# Editing a minibinder against a Planctomycetaceae BON domain

The target was a BON domain-containing protein from Planctomycetaceae, possibly one domain of a longer chain.

Target sequence: MKLQNKPRIPLHSHSDLQLTSQIRRRLQSTGYAGLTSIWIEVHSGEVFLEGTVDSYFLKQMAQVRVLAMSDVRKVYNTIIVSSPGPCPK

Starting 79-residue binder: PSAAFRRLRRRLRRHRSPRERERAARALAVLARFLTPELEQLIRDALREIERHGGSEAVLDDVIEFLAALARIYRRRAQ

In silico complex, binder last:
Amino acid sequence: MKLQNKPRIPLHSHSDLQLTSQIRRRLQSTGYAGLTSIWIEVHSGEVFLEGTVDSYFLKQMAQVRVLAMSDVRKVYNTIIVSSPGPCPK
Amino acid sequence: PSAAFRRLRRRLRRHRSPRERERAARALAVLARFLTPELEQLIRDALREIERHGGSEAVLDDVIEFLAALARIYRRRAQ
Repeated sequence: MKLQNKPRIPLHSHSDLQLTSQIRRRLQSTGYAGLTSIWIEVHSGEVFLEGTVDSYFLKQMAQVRVLAMSDVRKVYNTIIVSSPGPCPK
Repeated sequence: PSAAFRRLRRRLRRHRSPRERERAARALAVLARFLTPELEQLIRDALREIERHGGSEAVLDDVIEFLAALARIYRRRAQ
């Protein structure tokens, strides 16, 4: 009985799923392809961004575009910036 | 406004689209009222990204969207 309602499984409410889709569309709609591989999770309006990008600008771009959305309460940005040196993309 | 700010404004005035030039100018006008060391660093990072990609239109469009979003955040926080 008690185990049927325990919140150990990540919750994906309808609003969380809708917000996830909106975020993914916003990041994928940029003219810059580096944001298409970012992992997005949403829990109660708090957004978690993970993945790897090749510039600090892209890390900040993802955070700022998401934080500007009215339904977003907070952004936890754990995106890793790979070395931006002479490495070809 | 700082040197980085003025350089970014000048660079975005080269955008082909009059609409995008106006969007950039409007966003930068908002951000000029809230210049902090953190905002200055974001501006420098955007300039670096534009230069890294040779000023491609795709990168300029992304920078303009970034500035517009950032201006919305700062305006909201001022309320």

The site centered on a target helix bearing Phe57, Gln60, Met61 and Val64, beside loop residue Tyr32. The binder faced it with helix 3 (including positions 42–53) and helix 4 (including 59–77). All structures and binding effects here were predicted, not measured. Every edit refers to the binder, and the starting design was the first lead.

## Trial 1

His53Asp, Glu65Arg and Phe66Ile replaced a hydrogen-bond partner of target Tyr32, a residue grazing target Arg65, and a ring against target Phe57, Gln60, Met61 and Val64. Computationally, this binder bound far less favorably than the current lead. No reliable pose emerged, leaving the cause unresolved.

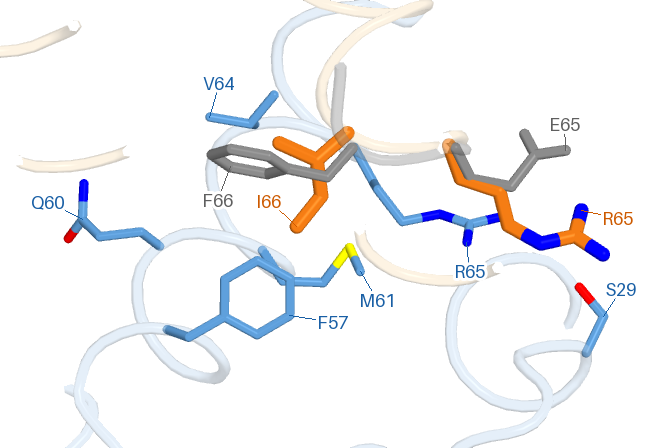
Phe66Ile and Glu65Arg, overlaid on the earlier pose near target Phe57, Met61 and Arg65, with old side chains gray, new ones orange and target residues blue. Here and below, any dashes link polar atoms that lie close in one sampled model; a bond that most other predictions lack is treated as absent in the text.

## Trial 2

Ala46Leu and Glu49His altered two residues touching target Phe57; the glutamate also hydrogen-bonded to target Tyr32 and Ser55. The variant was predicted to perform far worse than the current lead. It could not be placed confidently, so contacts offered no explanation.

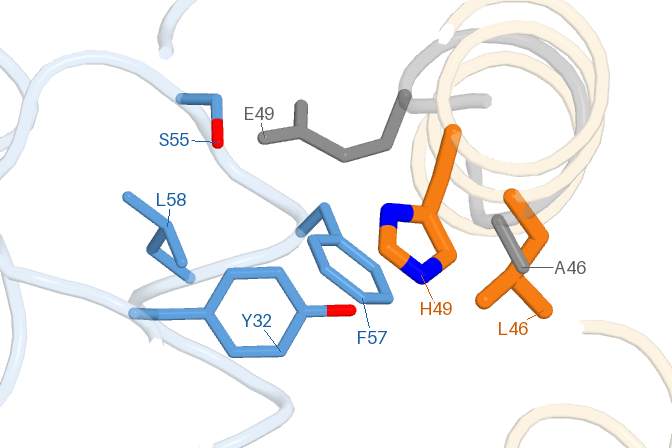
Glu49His and Ala46Leu near target Tyr32, Ser55 and Phe57.

## Trial 3

Leu42His and Ala69Asp changed residues resting on target Gln60 and Val64, respectively. The model indicated likely tighter binding, and this became the current lead. His42 kept its contact, while Asp69 formed salt bridges with target Arg26 and Arg65, the latter also engaging binder Glu65. Charge complementarity probably helped, although neither edit was tested alone.

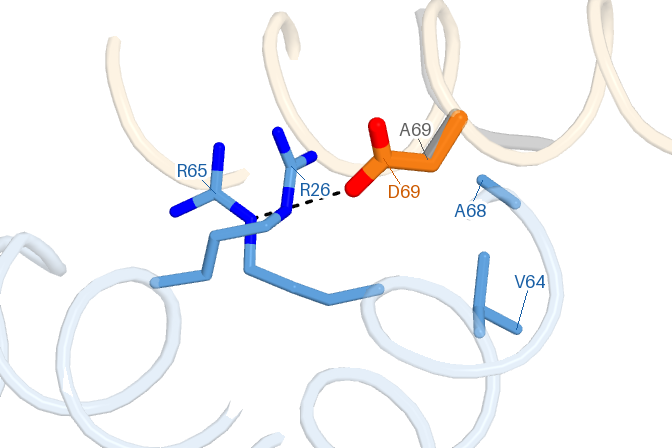
Ala69Asp near target Arg26, Val64 and Arg65.

## Trial 4

Asp45Asn, Glu49Phe and Phe66Val replaced a contact with target Tyr56, a partner of target Ser55 and Phe57, and the ring over target Phe57, Gln60, Met61 and Val64. With these edits, the modelled binder appeared to bind more tightly, and all were carried forward. Binder Asn45 and His42 hydrogen-bonded to target Gln60, as did binder Asp62 to target Tyr32. Phe49 covered target Tyr32, Ser55, Phe57 and Leu58, while Val66 retained the hydrophobic contacts. Together, these apparently outweighed losing binder Glu65's salt bridge.

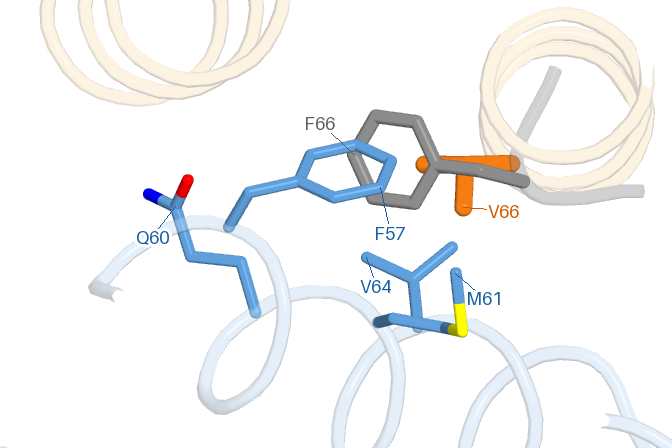
Phe66Val near target Phe57, Met61 and Val64.

## Trial 5

Arg52Lys, Leu70Met and Arg76Phe affected backbone hydrogen bonds to target Asp54 and Pro84, packing on target Val64, and backbone bonds to target Leu67 and Ala68, respectively. Computed binding compared unfavorably with the current lead. Lys52 formed a salt bridge with target Asp54 and Met70 kept its contact, but Phe76, whose side chain cannot donate hydrogen bonds, lost steady contact, a plausible cost.

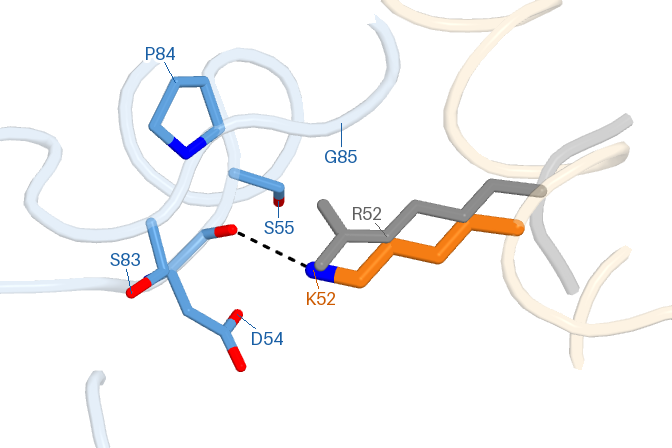
Arg52Lys near target Asp54 and Pro84.

## Trial 6

Asp62Ile, Val66Gln and Leu70Met altered the hydrogen bond to target Tyr32 and packing on target Phe57, Met61 and Val64. Against the target, the variant was predicted to perform far worse than the current lead. No dependable pose resulted; removing that bond while putting an amide on a hydrophobic patch may have contributed.

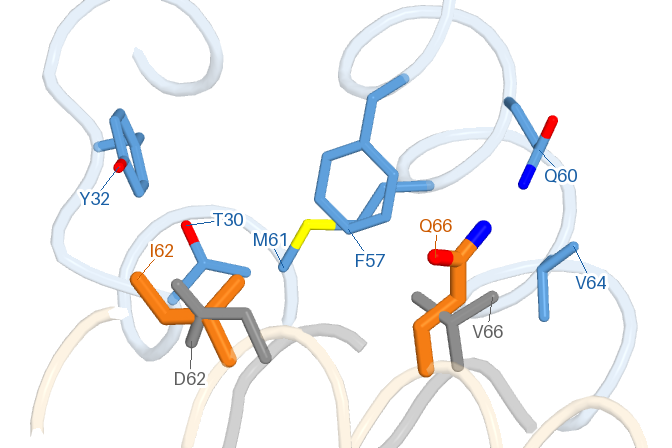
Val66Gln and Asp62Ile near target Tyr32, Phe57 and Met61.

## Trial 7

Ala46Leu, Phe49His and Arg72Ile changed a contact with target Phe57, the ring covering target Tyr32, Ser55, Phe57 and Leu58, and a marginal neighbor of target Ala68. Binding was modelled as likely tighter, making this the current lead. Leu46 reached target Phe57 and Gln60, perhaps filling space better; His49 touched only target Phe57, and Ile72 stayed marginal. Leu46 and His49 had fared poorly in Trial 2, suggesting that their effect depended on the surrounding residues.

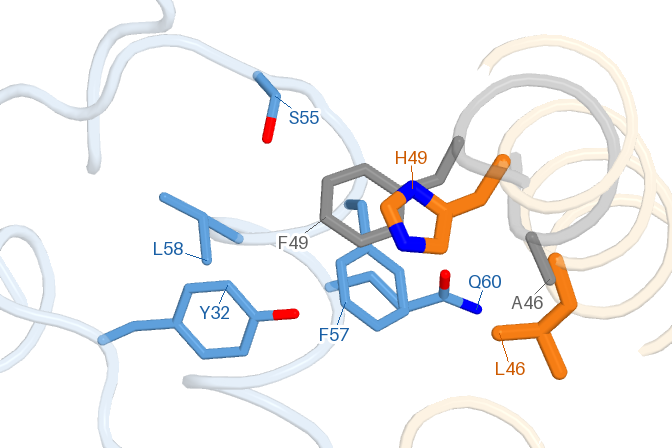
Phe49His and Ala46Leu near target Phe57 and Gln60.

## Trial 8

Ile73Trp and Arg76Asn replaced a residue against target Val64, Leu67 and Ala68 and a hydrogen-bond donor to the target Leu67 backbone. With them, predicted binding was far weaker than the current lead's. Trp73 touched only target Leu67, Asn76 made no lasting contact, and binder Asn45 lost its bond to target Gln60. Tryptophan was probably too bulky and asparagine too short.

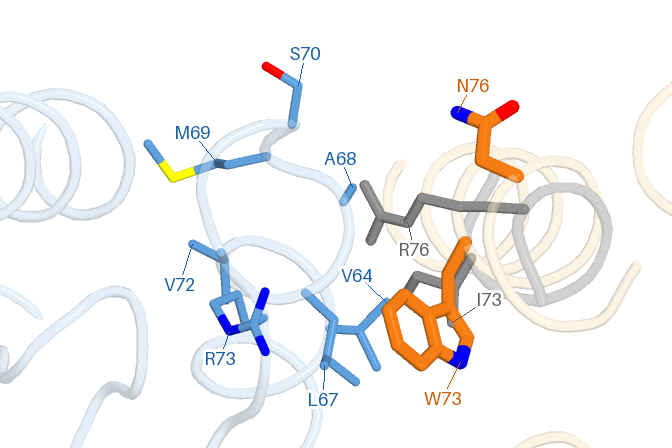
Ile73Trp and Arg76Asn near target Val64, Leu67 and Ala68.

## Trial 9

His42Gln and Asn45Gln changed two hydrogen-bond partners of target Gln60; Asn45 also bonded to the target Tyr56 backbone. Computationally, the variant bound comparably to the current lead, which was retained. Gln42 preserved its bonds, whereas Gln45 only packed, suggesting that hydrogen bonds from position 45 were dispensable.

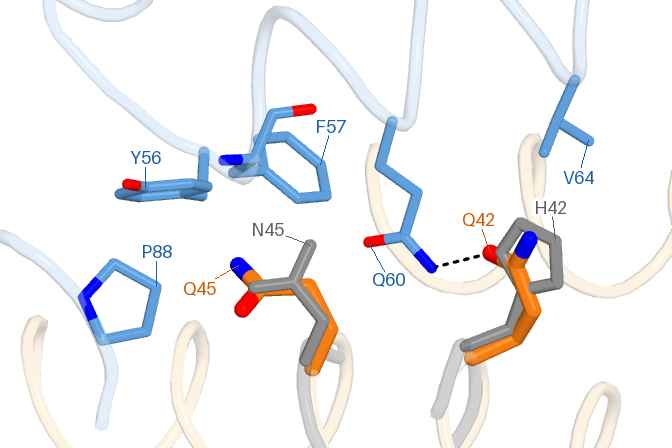
Asn45Gln and His42Gln near target Tyr56 and Gln60.

## Trial 10

Asn45Leu and Ile73Val altered contacts with target Tyr56 and Gln60, and with target Val64, Leu67 and Ala68, respectively. Predicted performance was on par with the current lead, which stayed. Leu45 lay against target Gln60 and Pro88. Val73 lost target Val64 but kept the other two, and binder Ile72 settled against target Ala68, possibly compensating.

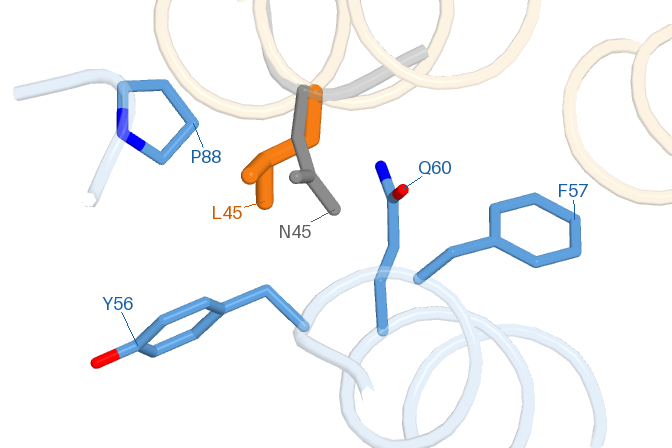
Asn45Leu near target Gln60 and Pro88.

## Trial 11

Asp62Glu and Asp69Gln changed the aspartates bonded to target Tyr32 and to target Arg26 and Arg65, respectively. The model indicated much looser binding than the current lead's. Glu62 kept its hydrogen bond but left target Met61. Neutral Gln69 lost both salt bridges, probably the larger cost.

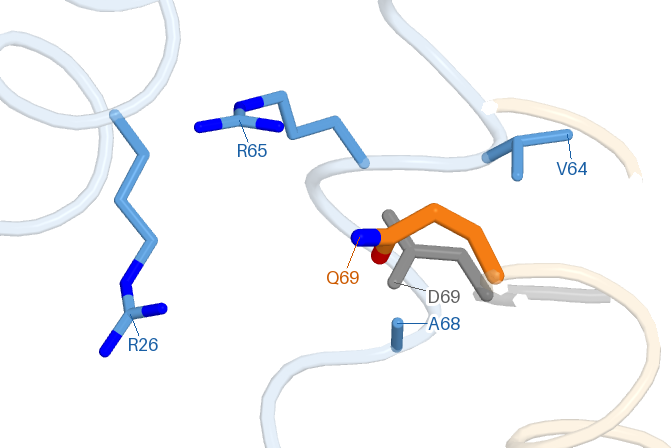
Asp69Gln near target Arg26 and Arg65.

## Trial 12

Asp69Tyr and Leu70Ile replaced the partner of those target arginines and a contact with target Val64. With this pair, the modelled binder appeared to bind far less tightly than the current lead. The pose shifted: Tyr69 hydrogen-bonded to target Gln63, Ile70 only grazed target Gln60, and helix 3 traded bonds to target Gln60 for others to target Tyr32 and Asp54. The missing charge again offered a likely explanation.

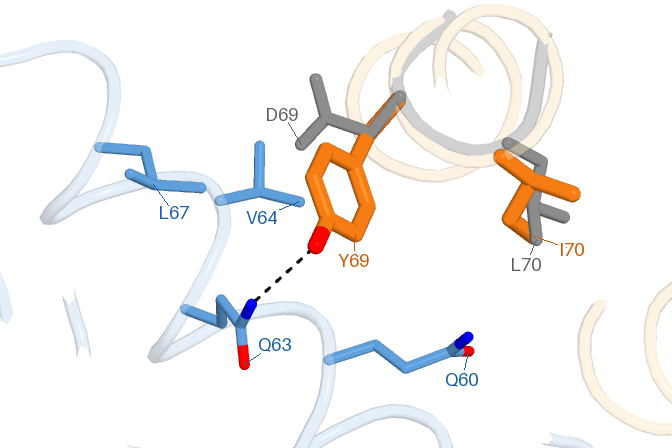
Asp69Tyr and Leu70Ile near target Gln63, Val64 and Leu67, with the old binder overlaid on the new pose.

## Trial 13

Leu70Val and Arg77Tyr changed a contact with target Val64 and a faint one with target Leu67. Computed binding compared unfavorably with the current lead. Val70 still touched target Val64, Tyr77 had no stable partner, and binder Asp62 left target Met61. These small changes did not clearly explain the decline.

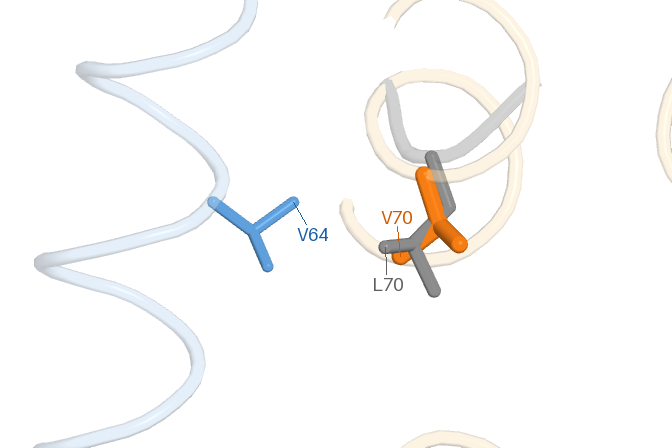
Leu70Val beside target Val64.

## Trial 14

Asn45Glu and His49Glu replaced a partner of target Tyr56 and Gln60 and a contact with target Phe57. The variant was predicted to perform on par with the current lead and was not adopted. Glu45 hydrogen-bonded to the target Phe57 backbone and Glu49 still packed on that residue, suggesting that this region tolerated negative charge.

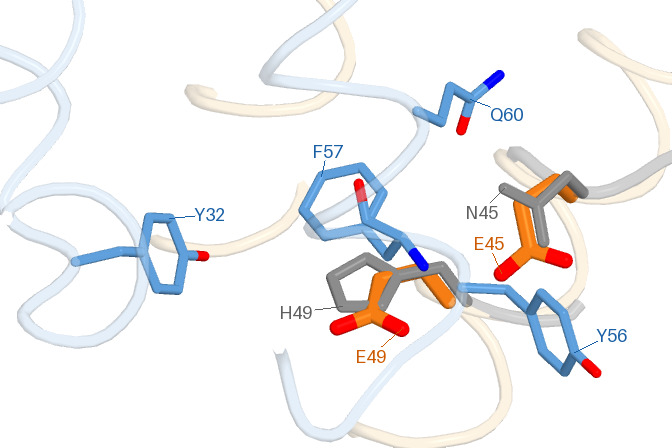
Asn45Glu and His49Glu near target Tyr56, Phe57 and Gln60.

## Trial 15

Asp62Phe, Glu65Gly and Ile73Phe affected the bond to target Tyr32, a slight contact with target Arg65, and packing on target Val64, Leu67 and Ala68. Binding was modelled as much looser than the current lead's. Phe62 packed without hydrogen bonding, Gly65 stayed marginal, Phe73 reached only target Leu67, and the bonds to target Gln60 disappeared. The rings may have unseated the binder, and glycine may have weakened its helix.

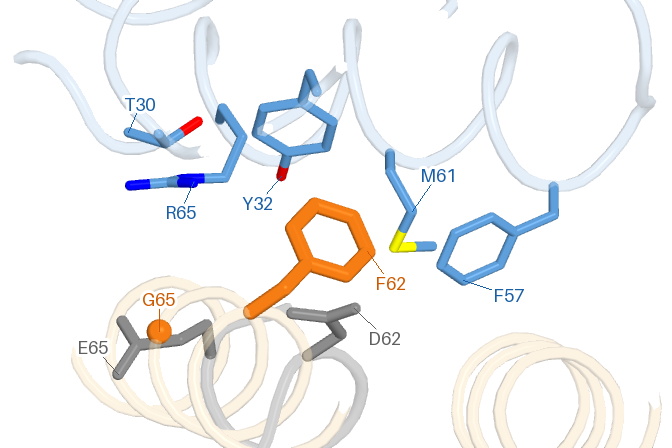
Asp62Phe and Glu65Gly near target Tyr32, Met61 and Arg65.

## Trial 16

Asn45Glu and Leu70Ile changed contacts with target Tyr56 and Gln60, and with target Val64, respectively. With them, predicted binding was about as tight as that of the current lead, which remained. Glu45 again bonded to the target Phe57 backbone and Ile70 kept its contact. This tolerance pointed to Asp69Tyr as the likelier cause in Trial 12.

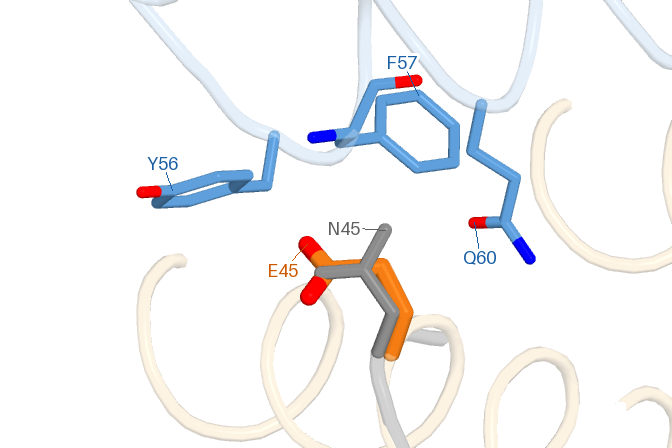
Asn45Glu near target Tyr56, Phe57 and Gln60.

## Trial 17

Asp62Pro and Ile73Leu replaced the hydrogen-bond partner of target Tyr32 and the residue against target Val64, Leu67 and Ala68. Computationally, the variant bound less favorably than the current lead. Pro62 lost the bond and its contact with target Met61, and Leu73 touched only target Leu67. Either loss, or helix strain from proline, could have been responsible.

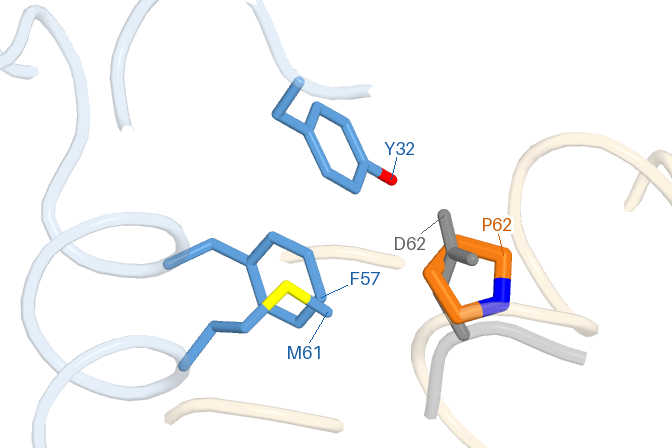
Asp62Pro near target Tyr32, Phe57 and Met61.

## What the predictions favored

The best design came from Trial 7 and carried Leu42His, Asp45Asn, Ala46Leu, Glu49His, Phe66Val, Ala69Asp and Arg72Ile. It was predicted to bind far better than the start, with a confidently modelled interface.

Final sequence: PSAAFRRLRRRLRRHRSPRERERAARALAVLARFLTPELEQHIRNLLRHIERHGGSEAVLDDVIEVLADLAIIYRRRAQ

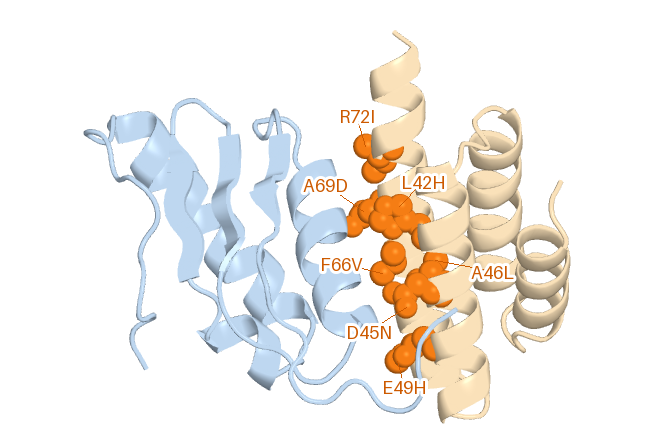
The final complex, with the target pale blue, the binder pale orange and side chains differing from the start as orange spheres.

Although edits were always tested in groups, the predictions favored aspartate at binder position 69, facing target Arg26 and Arg65, and at 62, bonding to target Tyr32. Between and beside these, aliphatic side chains suited the hydrophobic surface: Leu46 and Val66 on target Phe57, leucine or isoleucine at 70 on target Val64, and isoleucine or valine at 73 on target Leu67 and Ala68. Histidine or glutamine at 42 hydrogen-bonded to target Gln60, and binder Arg76 reached the target backbone. Binder positions 45 and 49 accepted varied chemistry.

The predictions argued against replacing either aspartate, removing Arg76, putting a polar side chain at 66, or placing an aromatic ring at 73.